A minibinder for Rhodothermales RNA 2',3'-cyclic phosphodiesterase

The surface that the binder covers on this RNA 2',3'-cyclic phosphodiesterase from Rhodothermales is made of several beta strands and the loops beside them. It is rich in arginine, with nonpolar side chains and histidines in between. The binder is a miniprotein of 67 residues.

Target sequence: MRLFVALDLPDAVREPLAAWRADVPDARWVPAERLHLTLRFLGETSEGMTNAITGHLERIRRRPVPIATGDLIRLPSARRPRALAVRVNETAPLGALVSRLGEALGRAGAPAADHELLPHVTLARVRQPDPAAIRKALRGLDPPEAEGVATSFSLVESRQTPDGPEYVTLLRVPLAETPTASGG

Starting binder sequence: SSEVLERLKEHKGNPDIKVPVDIKLDEDGPTMTFSGYLDKDDIVHLIAYNPLEFKFSIDEFLDIINQ

A model of the two together, with the target as the first chain:
């Protein structure tokens, strides 16, 4: 299974990002249901490792994470703008969740992360990017502005289809300040 | 620089080992880190955490990291 861990976007963030458009040639805009903030890419993962990861992730208890979007970025670079994305501001709560994820994934036997996270949400992919045309299309535009509070993160399987990747949520873990004890 | 390419070549054809690749988003902007992999056909794969994968020839890759 090809897996990643994503912070689930609250509607207050998802909706403005899904509605934002620019006249970018050859853009394929990410539909609302596929917008997300990747916290960790796991790659090809065996069934046994997936089960171990699931068990460790579901035990995480962390508070909700405030999200605020920042500047538009072109990925992997302005010279090669194959994707358009918006940055998400780095905050102490986000950093703490990422650190806790690293600990849990390490205990499951997953490899350690080898680089720092640059939080972002991909808005569109561009099949044959023309950097000058894209720069012109973005000139003078304000980035989508959104803020909200994320209340869950998910373990997601990415499946390749003829129409691009499709995502299947394998596990959703709530983020809450105090877990409510179940009535006995 | 070609230092990143040499690290990618050390694990050529092994998709289980990724090399961090730092790319500046704009000339004066922040740096973004990708997970890099060089396949057996000399195509560089850059992965940006959102199963967003970019594929480049070695020449294209060098253009990206040298500016």
């Amino acid at each position: 299974m090809r897996l990643f861990v994503a912070l689930d976007l609250p509607d207050a963030v998802r909706e403005p990002l899904a509605a934002w458009r620019a006249d970018v040639p050859d853009a394929r805009w990410v539909p609302a249901e596929r917008l997300h903030l990747t916290l960790r890419f796991l790659g090809e993962t065996s069934e046994g490792m997936t089960n171990a990861i699931t068990g460790h992730l579901e035990r995480i208890r962390r508070r909700p994470v405030p999200i605020a979007t920042g500047d538009l970025i072109r990925l992997p670079s302005a010279r090669r703008p194959r994707a358009l994305a918006v940055r998400v501001n780095e905050t102490a709560p986000l950093g703490a969740l990422v650190s806790r994820l690293g600990e849990a994934l390490g205990r499951a036997g997953a490899p350690a992360a080898d680089h720092e996270l640059l939080p972002h949400v991909t808005l569109a992919r561009v099949r044959q990017p023309d950097p000058a045309a894209i720069r012109k299309a973005l000139r003078g535009l304000d980035p989508p502005e959104a803020e909200g509070v994320a209340t869950s993160f998910s373990l997601v399987e990415s499946r390749q289809t003829p129409d691009g990747p499709e995502y299947v949520t394998l596990l959703r873990v709530p983020l809450a300040e105090t877990p409510t004890a179940s009535g006995g | 620089s070609s230092e990143v390419l040499e690290r990618l070549k050390e694990h050529k054809g092994n998709p289980d080992i990724k090399v961090p690749v730092d790319i500046k988003l704009d000339e004066d902007g922040p740096t973004m880190t990708f997970s890099g992999y060089l396949d057996k056909d000399d195509i560089v794969h850059l992965i940006a955490y959102n199963p967003l994968e970019f594929k480049f020839s070695i020449d294209e890759f060098l253009d990206i990291i040298n500016q």

All structures here are computed rather than measured, as is every judgement that a replacement strengthens binding, weakens it or leaves it alone. Each trial makes one replacement in the reference, meaning the best design so far, and is compared with it. The first reference is the starting design, which cannot be placed on the target with confidence.

Trial 1. Phe34 to Val, in the binder's second strand, is predicted to be deleterious. Valine suits a strand but offers much less nonpolar surface than a phenyl ring. Neither version has a reliable position on the target, so the decline cannot be traced to any contact. The starting design remains the reference.

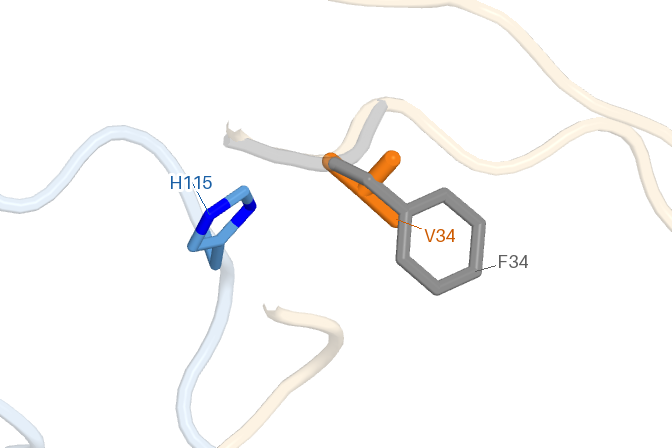
Phe34 to Val near target His115, with the old binder laid onto the new pose; in the close-ups the old side chain is gray, the new one orange and the target's residues blue. Only one of the repeated predictions is pictured each time, with dashes for its possible hydrogen bonds; only those that persist from model to model count as bonds in the text.

Trial 2. With Phe34 to Ile, predicted affinity decreases. Isoleucine is one carbon larger than valine and likewise branches close to the backbone. The fact that both fall short may reflect a preference for the larger, flat ring, but the complex is again too uncertain to show why. Phe34 stays.

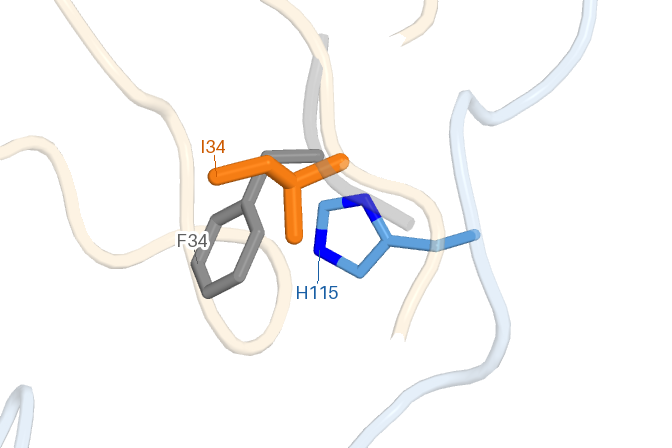
Phe34 to Ile near target His115, with the old binder laid onto the new pose.

Trial 3. Glu60 to Trp, in the binder's second helix, is expected to hurt. It trades a negative charge for a bulky aromatic group, plausibly a poor exchange against a surface with so many arginines. No dependable binding arrangement exists before or after to support that idea, and Glu60 is kept.

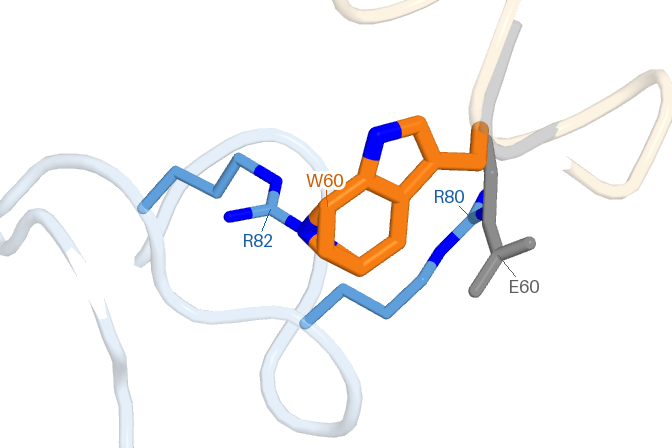
Glu60 to Trp with target Arg80 and Arg82, the old binder laid onto the new pose.

Trial 4. Glu53 to Tyr, in the binder's fourth strand, is expected to reduce affinity. This replacement also removes an acid in favor of a ring, making the binder less negative. Its placement on the target remains unresolved, so contacts offer no explanation. The reference is unchanged.

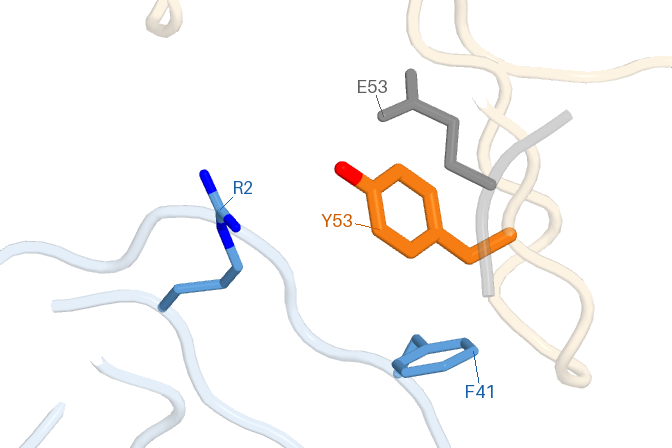
Glu53 to Tyr, shown with target Arg2 and Phe41.

Trial 5. Lys55 to Pro, also in the fourth strand, brings a large increase in predicted affinity. The binder now takes a well-defined position, in which the backbone of Pro55 forms a hydrogen bond with target Arg82. Proline has no amide hydrogen to donate, so it takes part through its carbonyl oxygen. Lysine has that oxygen too, which suggests that the benefit is indirect: the proline ring may hold the backbone in a suitable shape, and removing a positive charge may ease the approach to the arginines. This variant becomes the reference.

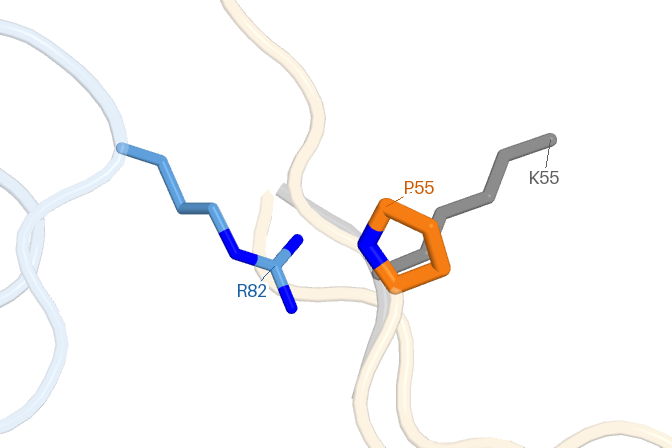
Lys55 to Pro, shown with target Arg82.

Trial 6. Tyr49 to Asp, in a binder loop, is predicted to be neutral. The tyrosine lies against target Thr38, Leu117, Leu118 and His120 and forms a hydrogen bond with the backbone of Leu118, whereas the aspartate only grazes Thr38. Nearby, binder Pro51 leaves target Phe41 and meets target Tyr167. That shift or the added negative charge might offset the lost packing, but the contacts do not really explain why so much can be given up at so little cost. The reference keeps Tyr49.

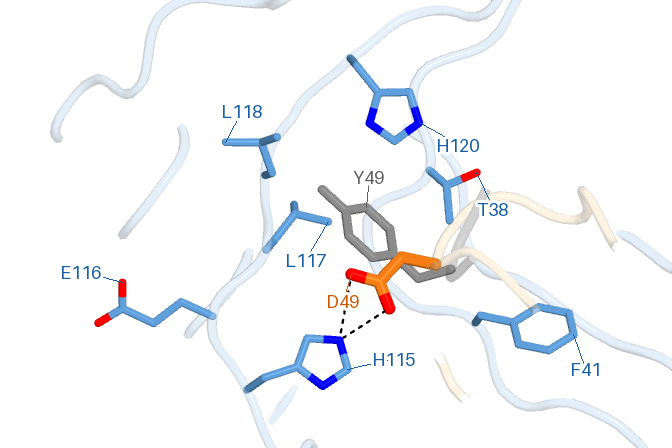
Tyr49 to Asp, with target residues including Thr38, Leu117, Leu118 and His120.

Trial 7. Asp63 to Glu, in the second helix, is predicted to be strongly deleterious. Asp63 forms salt bridges with Arg79 and Arg80 in a target loop, and with glutamate the binder no longer has a trustworthy position. The charge is the same and the side chain is only one methylene longer. The inference is that the reach of the carboxylate matters here, or that this binding arrangement is easily upset. Asp63 is retained.

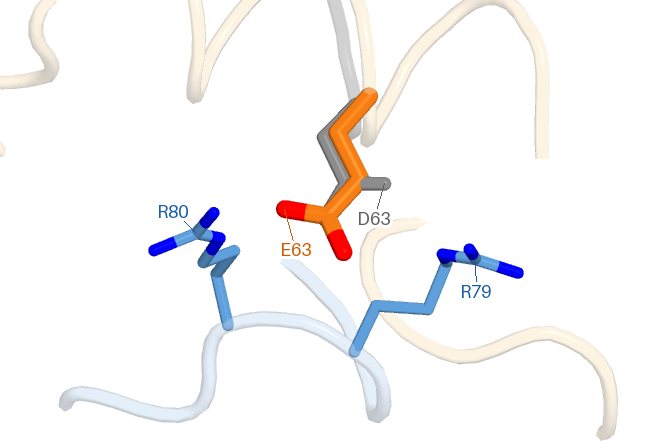
Asp63 to Glu with target Arg79 and Arg80, the variant laid onto the earlier design's pose.

Trial 8. Predicted affinity decreases sharply when Asp26, in a binder loop, is replaced by Phe. The aspartate makes a salt bridge with target Arg74 and rests against Ala78, while the variant cannot be reliably placed at all. Phenylalanine cannot supply the charge pairing, and its ring may be too bulky for a spot that suits a short polar group. The replacement is dropped.

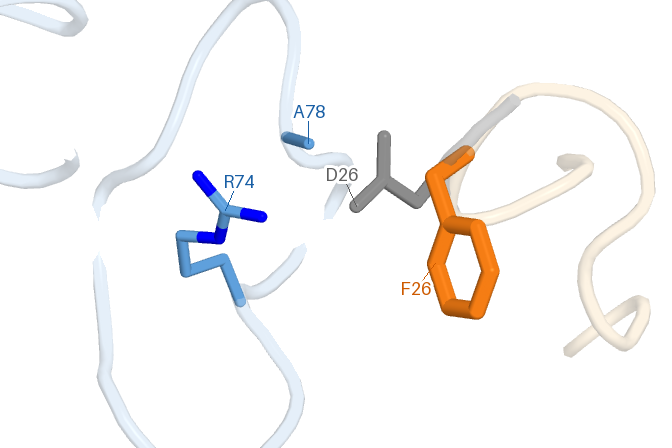
Asp26 to Phe, shown with target Arg74 and Ala78.

Trial 9. Phe56 to His, in the fourth strand, is expected to hurt considerably. The phenyl ring sits against target Pro76, Arg80 and Arg82, and with histidine the modelled complex becomes uncertain. Histidine is still a flat ring, but it is more polar and can carry a positive charge. It may therefore be a poor neighbor for a proline and two arginines. The reference keeps Phe56.

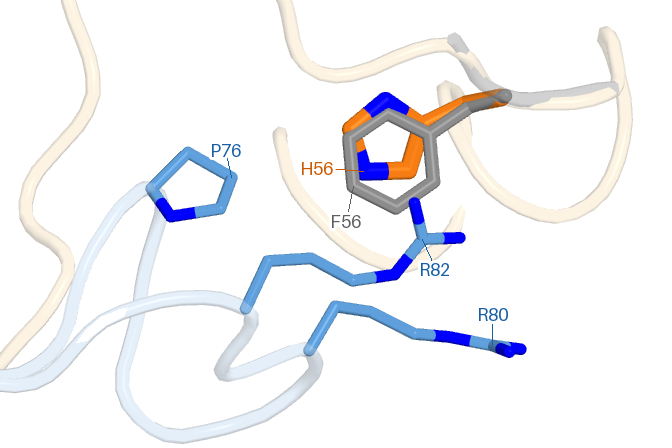
Phe56 to His with target Pro76, Arg80 and Arg82, the variant laid onto the earlier design's pose.

Trial 10. Pro51 to Gly, in the fourth strand, is expected to enhance affinity. The proline touches target Phe4 and Phe41, and the glycine instead makes a backbone hydrogen bond with target Arg2. Elsewhere, binder Met32 gains contact with target Leu75, and Asp63 gains a backbone hydrogen bond with target Arg79. In exchange, binder Ile47 leaves target Phe41, and binder Asn50 loses both a backbone hydrogen bond with target His36 and its packing against His120. Glycine allows backbone angles that proline forbids, which probably lets the binder settle a little differently. The variant, carrying Pro55 and Gly51, is the new reference.

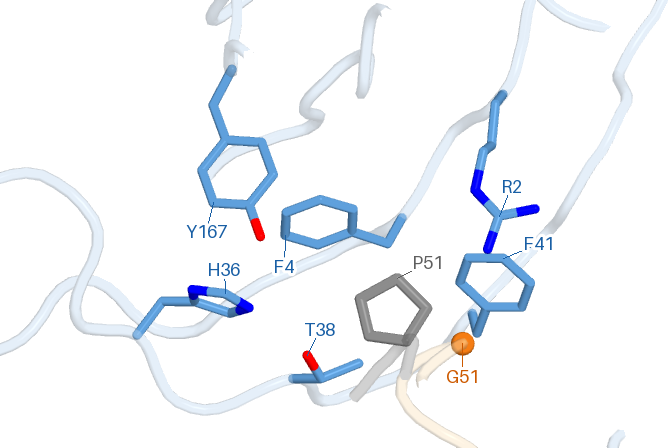
Pro51 to Gly, with target residues including Arg2, Phe4, His36 and Phe41.

Trial 11. Leu25 to Phe, in a binder loop, is expected to reduce affinity greatly. Leu25 nestles against target Ile73 and Leu75, and its backbone forms a hydrogen bond with the backbone of Ala78. The phenylalanine variant has no well-supported binding position. Both side chains are hydrophobic, so shape is the likely problem: a larger, rigid ring may not fit the patch while leaving the two backbones close enough to bond. Leu25 stays.

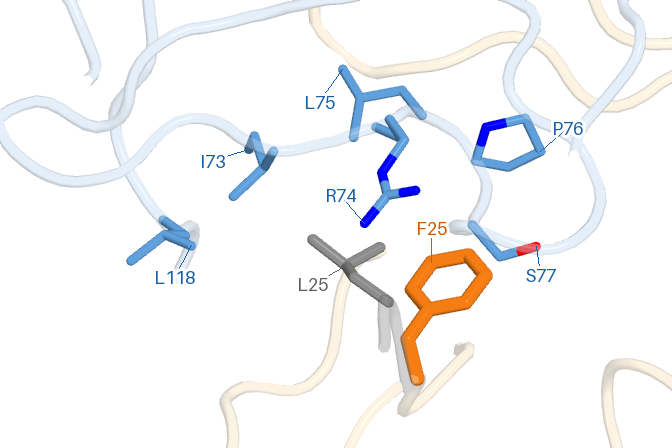
Leu25 to Phe, with target residues including Ile73, Leu75 and Ser77.

Trial 12. Met32 to Arg, in the second strand, causes a steep decrease in predicted affinity. Methionine packs between target Leu75 and Leu118. Arginine keeps the Leu118 contact and finds a salt bridge with target Glu90, but it loses Leu75 and brings its charge close to target Arg87. Binder Leu25 also comes away from target Ile73, and binder Pro30 from Arg87 and Leu118. One new salt bridge apparently cannot pay for charge repulsion and a loosened hydrophobic cluster. Met32 is kept.

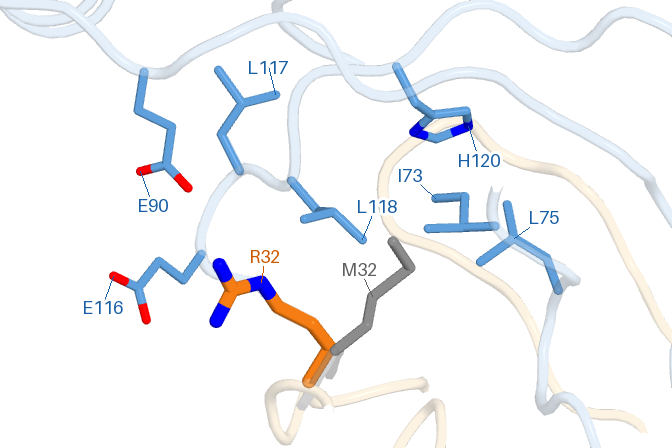
Met32 to Arg, with target residues including Ile73, Leu75, Glu90 and Leu118.

Trial 13. Gln67 to Asn, at the binder's C-terminus, leaves predicted affinity about the same. Glutamine forms a hydrogen bond with target Ser77 and lies along Arg79. The shorter asparagine keeps only the Arg79 contact. A hydrogen bond at a mobile chain end, where water can substitute, is probably worth little. The reference continues with Gln67.

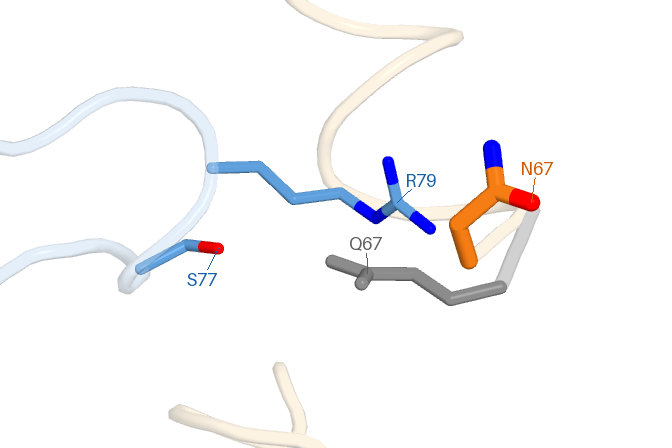
Gln67 to Asn, shown with target Ser77 and Arg79.

Trial 14. Gly51 to Val is predicted to be highly deleterious. Glycine makes its backbone hydrogen bond with target Arg2, whereas with valine the binder's position becomes doubtful. Valine branches next to the backbone and may cause crowding or resist the local conformation. Since proline does support a defined complex, the position seems to select for backbone shape more than it forbids any side chain. Gly51 remains.

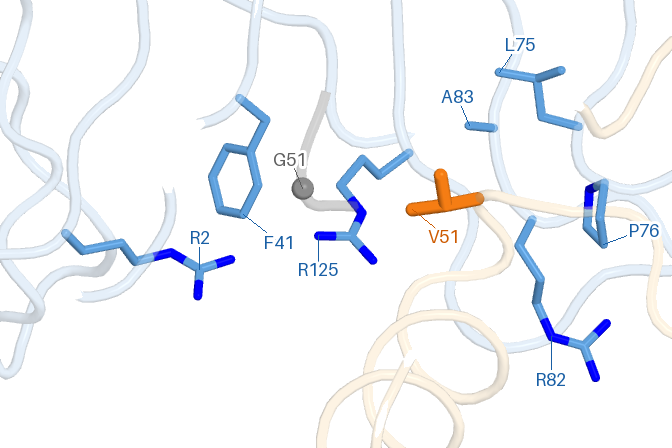
Gly51 to Val with target residues including Arg2 and Phe41, the variant laid onto the earlier design's pose.

Trial 15. For Phe54 to Val, in the fourth strand, predicted affinity decreases by a wide margin. The ring spans target Leu75, Pro76, Arg82 and Ala83, of which valine reaches only Arg82. Binder Met32 also loses target Leu75, binder Leu52 loses target Thr122, and Asp63 loses its backbone hydrogen bond with Arg79. The large side chain appears to fill a mostly nonpolar site and to steady the contacts around it. Phe54 is retained.

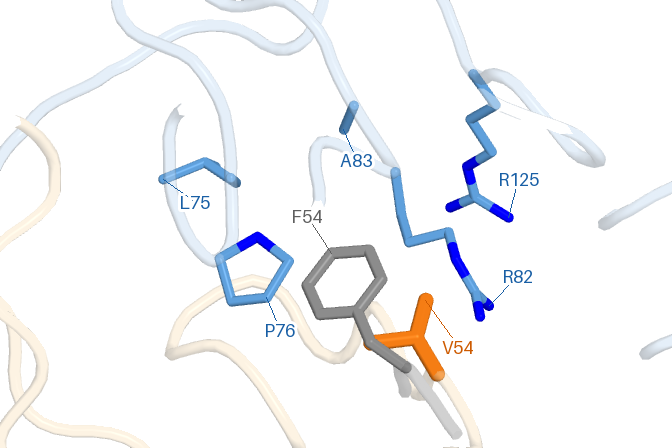
Phe54 to Val, with target residues including Leu75, Pro76, Arg82 and Ala83.

Trial 16. Phe56 to Met is predicted to be beneficial. Where phenylalanine packs against target Pro76, Arg80 and Arg82, methionine only brushes Pro76. Binder Pro30 gains contact with target Ile73, but binder Ile23 and Leu46 both leave Pro76, and the backbone hydrogen bond between Asp63 and Arg79 is lost. These contacts do not account for the gain. Taken with the histidine result, it suggests that nonpolar character matters more here than a ring, and a flexible chain may be easier to accommodate. This variant becomes the reference.

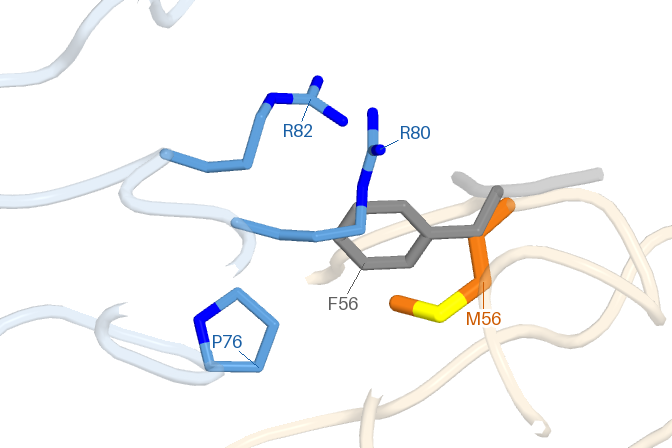
Phe56 to Met, shown with target Pro76, Arg80 and Arg82.

The best design overall carries Lys55 to Pro, Pro51 to Gly and Phe56 to Met, all in the fourth strand. Its interface is modelled with confidence, and its predicted affinity is far above that of the starting design.

Final binder sequence: SSEVLERLKEHKGNPDIKVPVDIKLDEDGPTMTFSGYLDKDDIVHLIAYNGLEFPMSIDEFLDIINQ

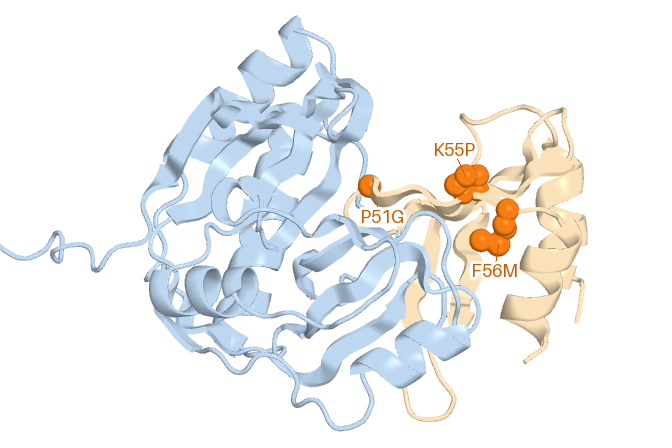
The whole final complex, with the target pale blue, the binder pale orange and the side chains that differ from the start as orange spheres.

Against this target, the predictions favor a fitted hydrophobic center over Ile73, Leu75, Pro76 and Leu118. The binder supplies it with leucine at 25, methionine at 32 and a large ring at 54, supported by Pro30 and Phe34. Valine and isoleucine at 34 both fare worse, though they are tested only before the binder has a defined position.

Around that center, the predictions favor acids facing the target's arginines: binder Asp26 with Arg74, Asp63 with Arg79 and, in the final model, Glu60 with Arg80. In the fourth strand they favor glycine at 51, proline at 55 with its backbone bonded to target Arg82, and a flexible nonpolar side chain at 56. Binder Thr33, Ser35 and Asn50 add hydrogen bonds to target His115, Asp114, and His120 and Thr122 respectively, but their worth is untested. Tyr49 and Gln67 also touch the target, yet each tolerates the one substitute tried.

The replacements predicted to be most costly put a positive charge at 32, an aromatic ring at 25 or 26, valine at 51 or 54, histidine at 56, or a longer acid at 63.